The target was a bacterial protein containing a pyridoxamine 5'-phosphate oxidase N-terminal domain. Its site was assembled from helices, strands and loops, and offered a mixture of nonpolar side chains, charged groups and exposed backbone.

Target sequence: MGEHSLTASLRALLQSRRTAALGSLDASGDVFVSMVPFAIDTEAHELILHVSALAAHTGNMQRTPRVSLLVCAPEVADEPVHALPRVTLDALARTAVPDTDEALEARRTYLQRFPEAEPMTALGDFRFVRLQLLGARQVAGFGAARSLPADEIRRALASTTP

The starting design, a 71-residue helical minibinder: GLTVDEVAEEVKKLISENILNEKKRQIALDLLDEAREYWEKKGYSDKASKSLMRLFFLALISGGISNSDNQ

The predicted pose of the binder on its target:
Amino acid sequence: MGEHSLTASLRALLQSRRTAALGSLDASGDVFVSMVPFAIDTEAHELILHVSALAAHTGNMQRTPRVSLLVCAPEVADEPVHALPRVTLDALARTAVPDTDEALEARRTYLQRFPEAEPMTALGDFRFVRLQLLGARQVAGFGAARSLPADEIRRALASTTP
Amino acid sequence: GLTVDEVAEEVKKLISENILNEKKRQIALDLLDEAREYWEKKGYSDKASKSLMRLFFLALISGGISNSDNQ
């Protein structure tokens, strides 16, 4: 089954990078940017965050679920910065209710990517947040840029098990 | 290097200095105490516990400090 080469590049970026810049709106409507580690649920085609209930970005996402994320490849010395592979994701945030099967499933998936996070995932005031992807703008390197609808992003997140 | 208790005091000072809202500050301090108790019960080493306490603070402030009590 063939896929678009830019979709494969998007998958590789999201699988190789573990952090994103998250843009959210605070209670005053001002933009707030924070760094978030993220895992990928390849069955639900969503991203999973693990965030403190005390942190501002957690309240921001609960109040205004429409958020944006930037995932960017590392800078390479002597390479043009505008060619860095990257994607901006538009998403809708949904906080999993603690102590439910939904939260346990999110925890299991998150720990597959971040097994070292296990001690933090047991803390009662932390929350898993799922990000439903609504659209994206991808730059895959020199001469390769596109906007993607949600179904194309979902294909990039899906398992490619043979 | 610092003991587990010394790192805990370091982290409590950082919480107190960075979370100005009294209610949120007390919640964060209580959560650190609960986290330490959980990690001790699970048998984490002193080295791991010290790293986790610092990670706890970094994870908290990375997401920003809310001034609202309604979060």

The binder's second and third helices lay against target residues E118 to F126 and L54, while the end of the third helix met the target backbone at M35, A56 and H57. All structures and outcomes came from computation, and none was measured in an experiment. Each round made one change to the incumbent, the best design up to that point.

The first round made the change S62I, which came out far behind in the prediction. The serine, on the binder's third helix, had formed a hydrogen bond to the backbone of target M35. Isoleucine has no hydroxyl and needs more room, either of which could have mattered, but the variant could not be placed reliably on the target.

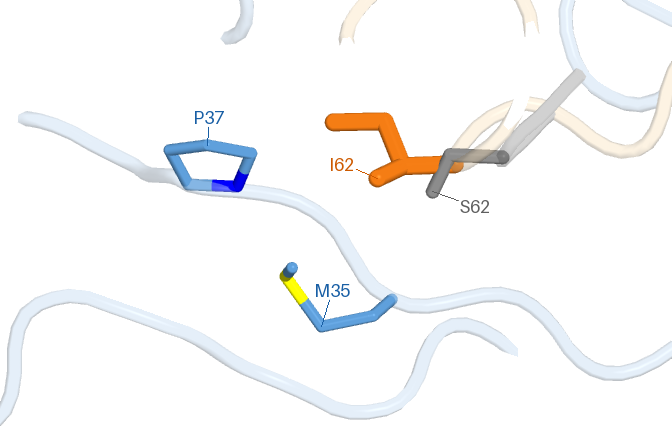
S62I near target M35 and P37, with the old side chain in gray, the new one in orange and target residues in blue. Only one of the repeated predictions is pictured each time, with dashes for its possible hydrogen bonds; the discussion ignores those that don't recur across predictions.

G63K, one position along, finished far behind the incumbent in the prediction. The glycine had joined its backbone to that of target A56 and H57 through hydrogen bonds. So close an approach probably left little space for lysine, although no dependable model of the complex emerged.

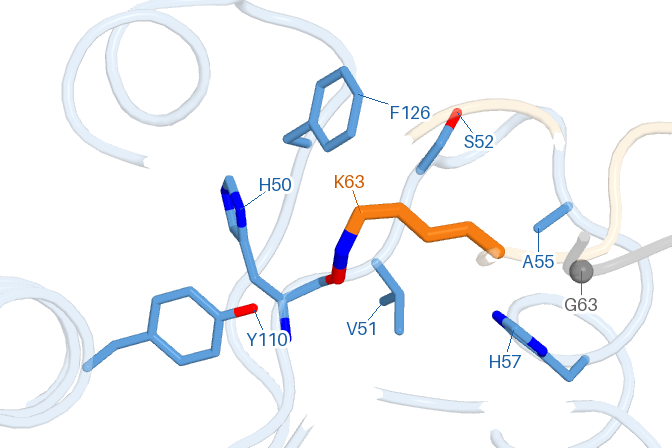
G63K among target residues including S52, A55, H57 and F126.

In round three, L31N on the second helix came out far ahead in the prediction and was carried forward. Leucine had rested against target D125, setting hydrocarbon beside a carboxylate. Asparagine kept that contact and added a hydrogen bond to it. The gain probably came from giving the acid a polar partner of much the same size.

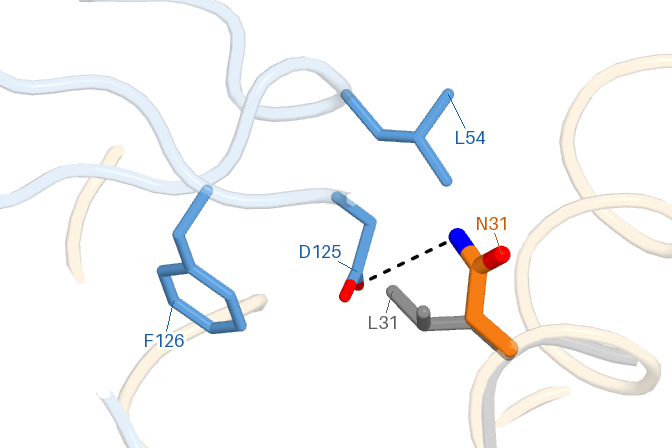
L31N with target L54, D125 and F126.

S49V, on the third helix, moved ahead in the prediction and became part of the incumbent. Neither residue made lasting contact with the target, so the interface did not explain the result. An effect within the binder itself was possible.

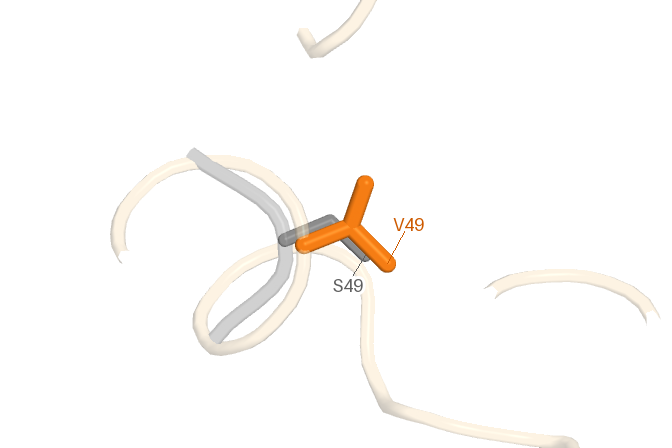
S49V, with no target residue near enough to be drawn.

With L52Y, also on the third helix, the design fell behind in the prediction. Leucine had touched both P119 and M120 of the target, whereas tyrosine reached only P119. A flat ring with a polar tip apparently suited this nonpolar patch less well than a compact, branched chain.

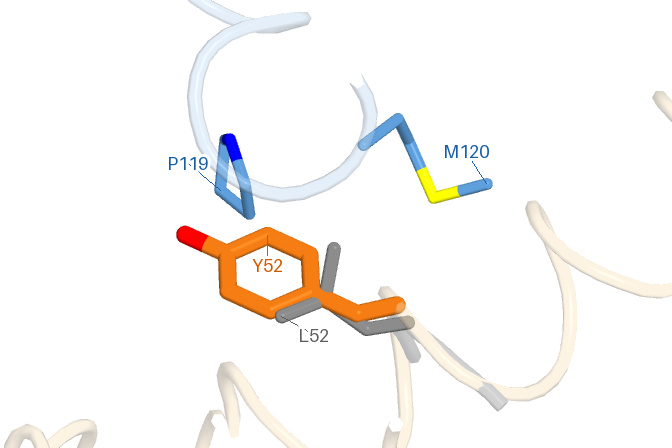
L52Y beside target P119 and M120.

Round six tried Q71N at the binder's C-terminus, and the prediction put it level with the incumbent. Glutamine had only grazed target R63. The asparagine hydrogen-bonded to the backbone of target A53 and, through its own backbone, to R63. Such bonds may be worth little on a tail exposed to water, and glutamine stayed.

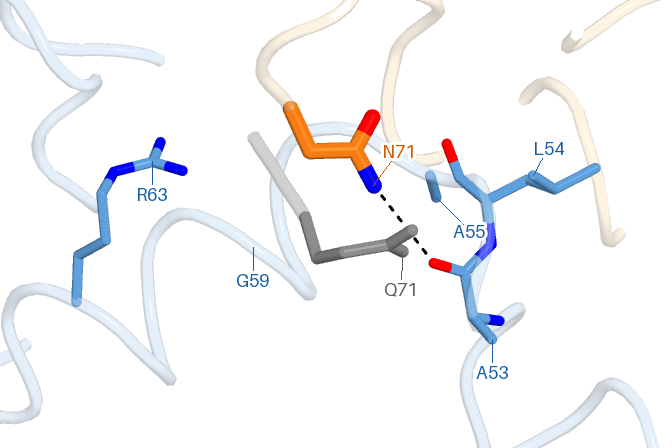
Q71N near target A53 and R63, with the old binder laid onto the new pose.

The change L60A came out far behind in the prediction. From the third helix, leucine had packed against L54 in a target loop, while alanine merely brushed target S52, L54 and A55. A lone methyl group was probably too short to cover that nonpolar surface.

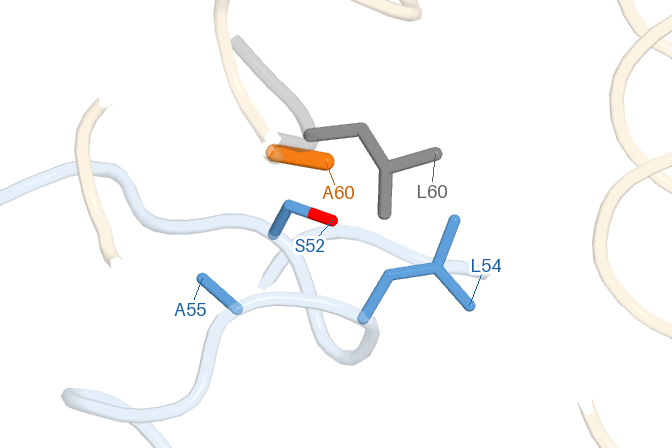
L60A facing target S52, L54 and A55.

G63N left the design far behind in the prediction. Asparagine lay against target S34 and H57 and hydrogen-bonded to the backbone of M35, but the glycine's backbone bonds to target A56 and H57 were gone. The new contacts seemed a poor exchange for that close pairing of main chains.

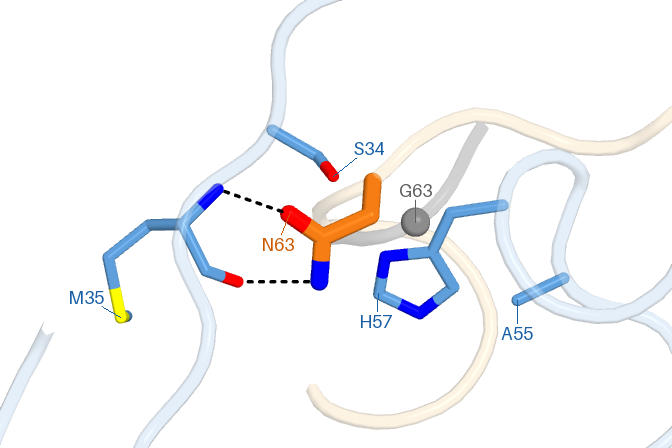
G63N with target S34, M35, A55 and H57.

In round nine, F56Y on the third helix came out about even in the prediction and was not kept. Phenylalanine had sat against target M120, L123 and F126. Tyrosine gave up M120 but touched target D125 and hydrogen-bonded to it. Elsewhere, binder K24 reached target L54, binder N31 shifted its packing from target D125 to G124, and binder W39 moved its own from target M120 to P119. Gains and losses may have cancelled.

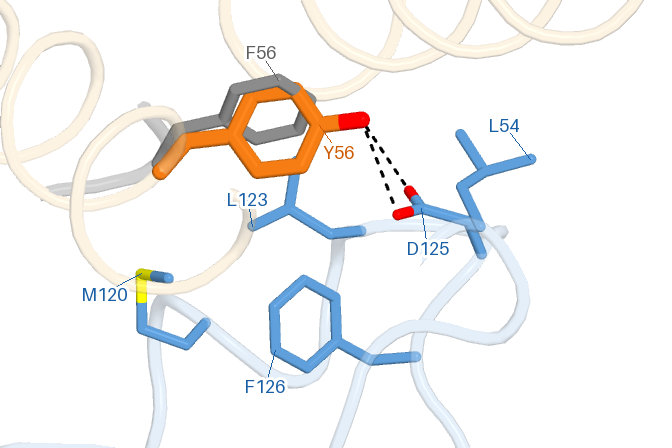
F56Y among target L54, M120, L123, D125 and F126.

L52M ended behind the incumbent in the prediction. Like tyrosine, methionine held on to target P119 and lost M120, though binder W39 gained packing against P119. Since two quite different replacements shared this loss, leucine's advantage probably lay in a shape that met both target residues at once.

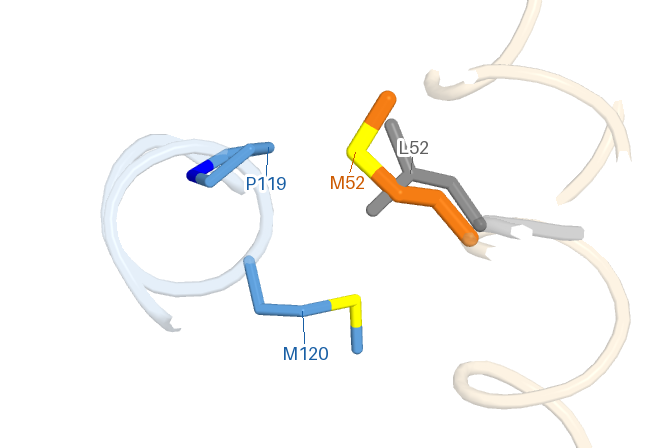
L52M beside target P119 and M120.

A35L, on the second helix, dropped far behind in the prediction. Both side chains touched target L123, but the surrounding contacts changed. Binder W39 lost its packing on target L123 and gained it on P119, and binder L55 left target M120, while binder K24 and N31 picked up target L54 and L123, respectively. This suggested that leucine disturbed a close fit in which alanine was already large enough.

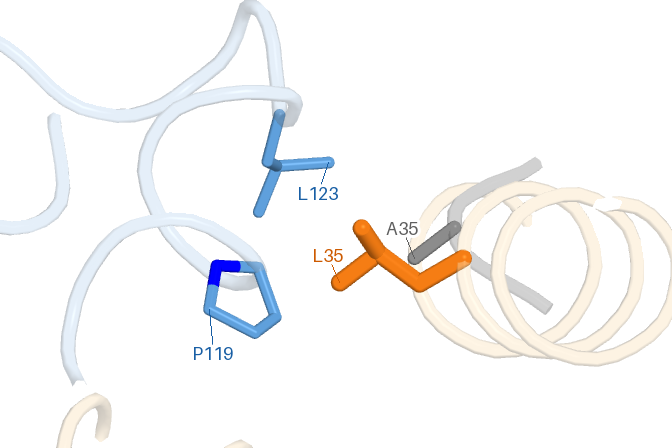
A35L with target P119 and L123.

Round twelve introduced I65F in the loop after the third helix, and it ran level in the prediction. Isoleucine had made glancing contact with target L54 and A56, and phenylalanine settled more fully on L54. The extra packing brought no evident benefit, so isoleucine remained.

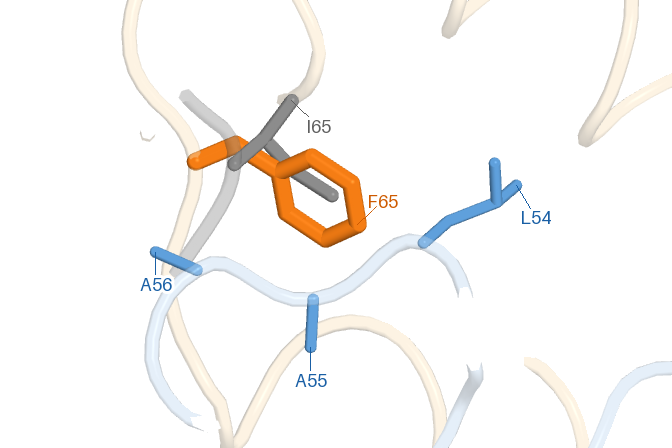
I65F near target L54, A55 and A56.

F56K came out ahead in the prediction and gave a new incumbent. Lysine preserved the ring's contacts with target M120, L123 and F126 and added a salt bridge to D125. Binder L60 also gained contact with target S52 and A55, while binder L55 lost target M120. Lysine seemed to suit a nonpolar patch with an acid at its rim, since its methylene groups could cover the patch while its amine reached the charge.

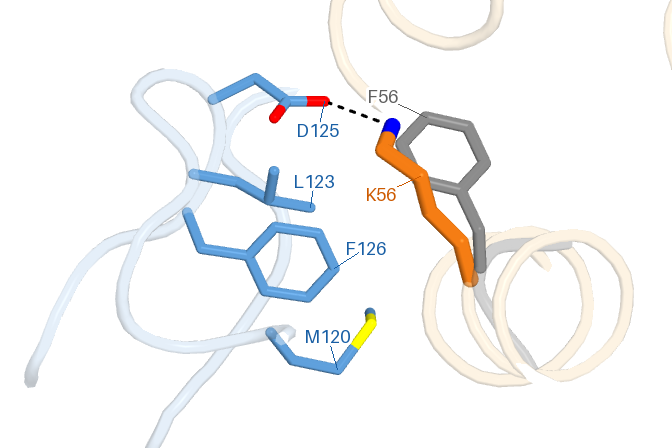
F56K with target M120, L123, D125 and F126.

K56R, made on that design, fell behind in the prediction. Arginine retained the salt bridge to target D125 and the contact with M120, but no longer lay against L123 or F126. Binder W39 also lost target M120, while binder Y38 gained target L123. Positive charge alone was apparently insufficient, and the broad guanidinium group may have drawn the chain away from the patch.

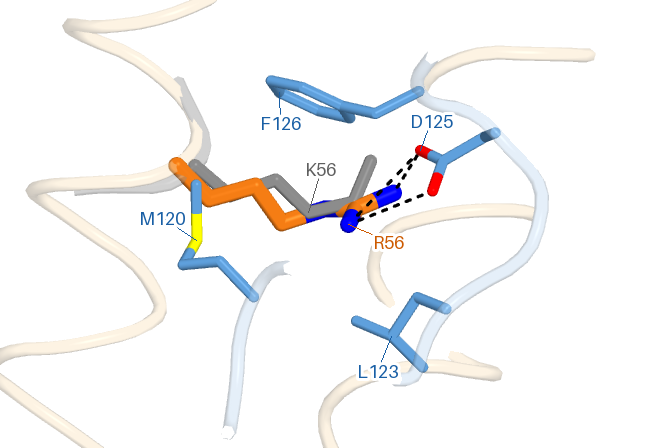
K56R with target M120, L123, D125 and F126.

Round fifteen repeated Q71N, now with binder K56 in place, and it came out neither ahead nor behind in the prediction. The glutamine's backbone already hydrogen-bonded to target R63. Asparagine kept that bond and again added one to the backbone of target A53, to no clear effect, and it was not adopted.

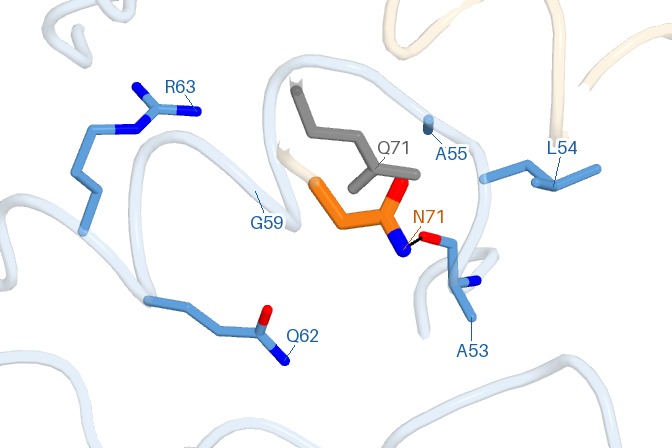
Q71N near target A53, G59, Q62 and R63.

Y38H, on the second helix, finished level in the prediction, and tyrosine was retained. Both rings rested on target A122. That small side chain could presumably be covered about as well by either.

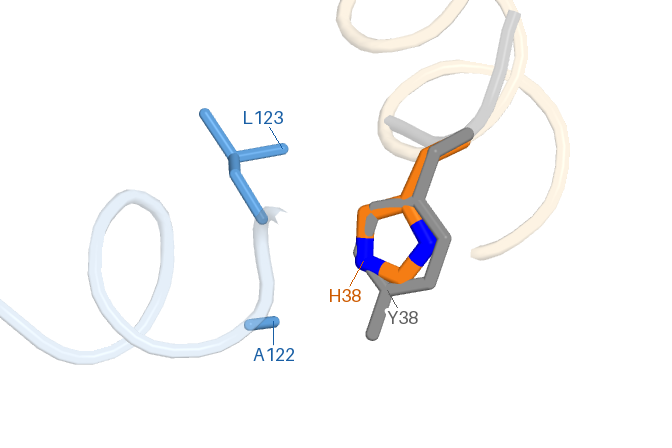
Y38H beside target A122 and L123.

With G63F, the design came out far behind in the prediction. The ring touched target H57, but the backbone bonds to target A56 and H57 disappeared, and binder L60 lost contact with target S52 and A55. The added bulk appeared to lever the end of the helix away from the site.

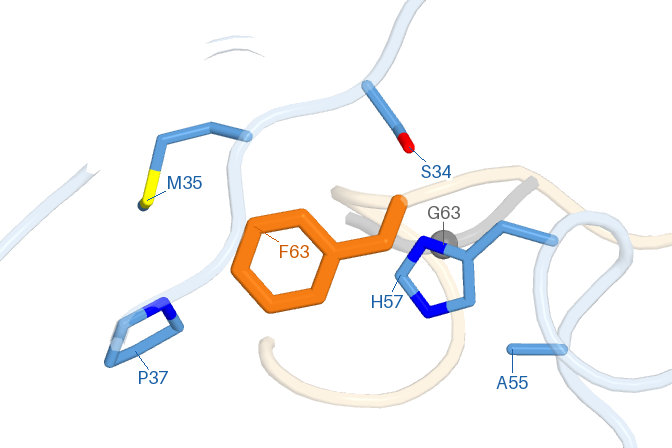
G63F among target S34, M35, P37, A55 and H57.

G63W landed far behind the incumbent in the prediction. Its placement on the target was too uncertain for contacts to be read. As with lysine, asparagine and phenylalanine, the likeliest reason was that a side chain obstructed the glycine's close approach to target A56 and H57.

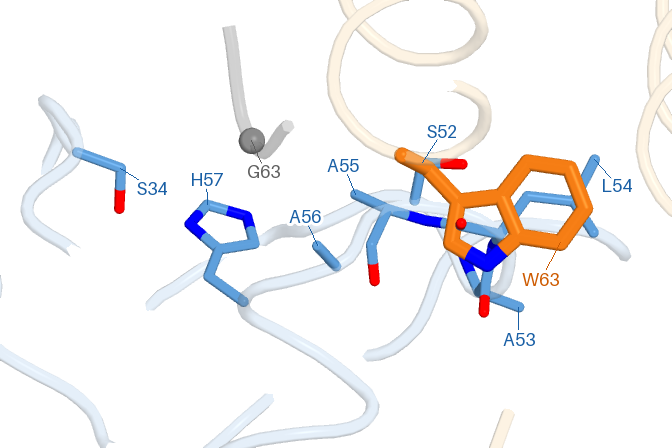
G63W laid onto the earlier design's pose, near target S34 and S52 to H57.

The best design overall carried L31N, S49V and F56K. It came out far ahead of the starting design in the prediction, and its interface was modelled with confidence.

Final sequence: GLTVDEVAEEVKKLISENILNEKKRQIALDNLDEAREYWEKKGYSDKAVKSLMRLKFLALISGGISNSDNQ

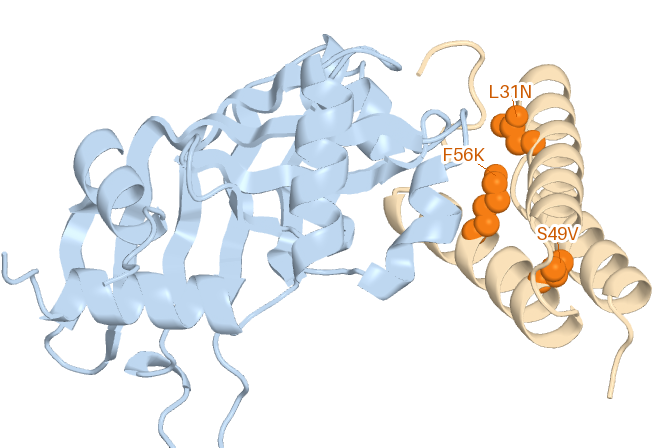
The whole final complex, with the target in pale blue, the binder in pale orange and the side chains that differ from the start as orange spheres.

The predictions favored a binder that met target D125 with polar partners while keeping the neighbouring nonpolar surface covered. That meant asparagine at binder position 31 for a hydrogen bond, and lysine at 56 for both a salt bridge and packing on target M120, L123 and F126. They favored leucine at binder position 52, against target P119 and M120, and at 60, against target L54. Valine was preferred at binder position 49, for reasons the contacts did not reveal. Binder W39 and Y44 supplied packing and hydrogen bonds around target E118 and P119, but were never varied.

Where the chains ran closest, the predictions favored small binder residues: glycine at 63 for backbone pairing with target A56 and H57, and alanine at 35 against target L123. Serine was also preferred to isoleucine at binder position 62, although its initial hydrogen bond was not among the final contacts. The changes to avoid in the binder were added bulk at those positions, a shortened side chain at 60, tyrosine or methionine at 52, and arginine in place of lysine at 56. Positions 38, 65 and 71 tolerated the alternatives tried, with no clear predicted gain.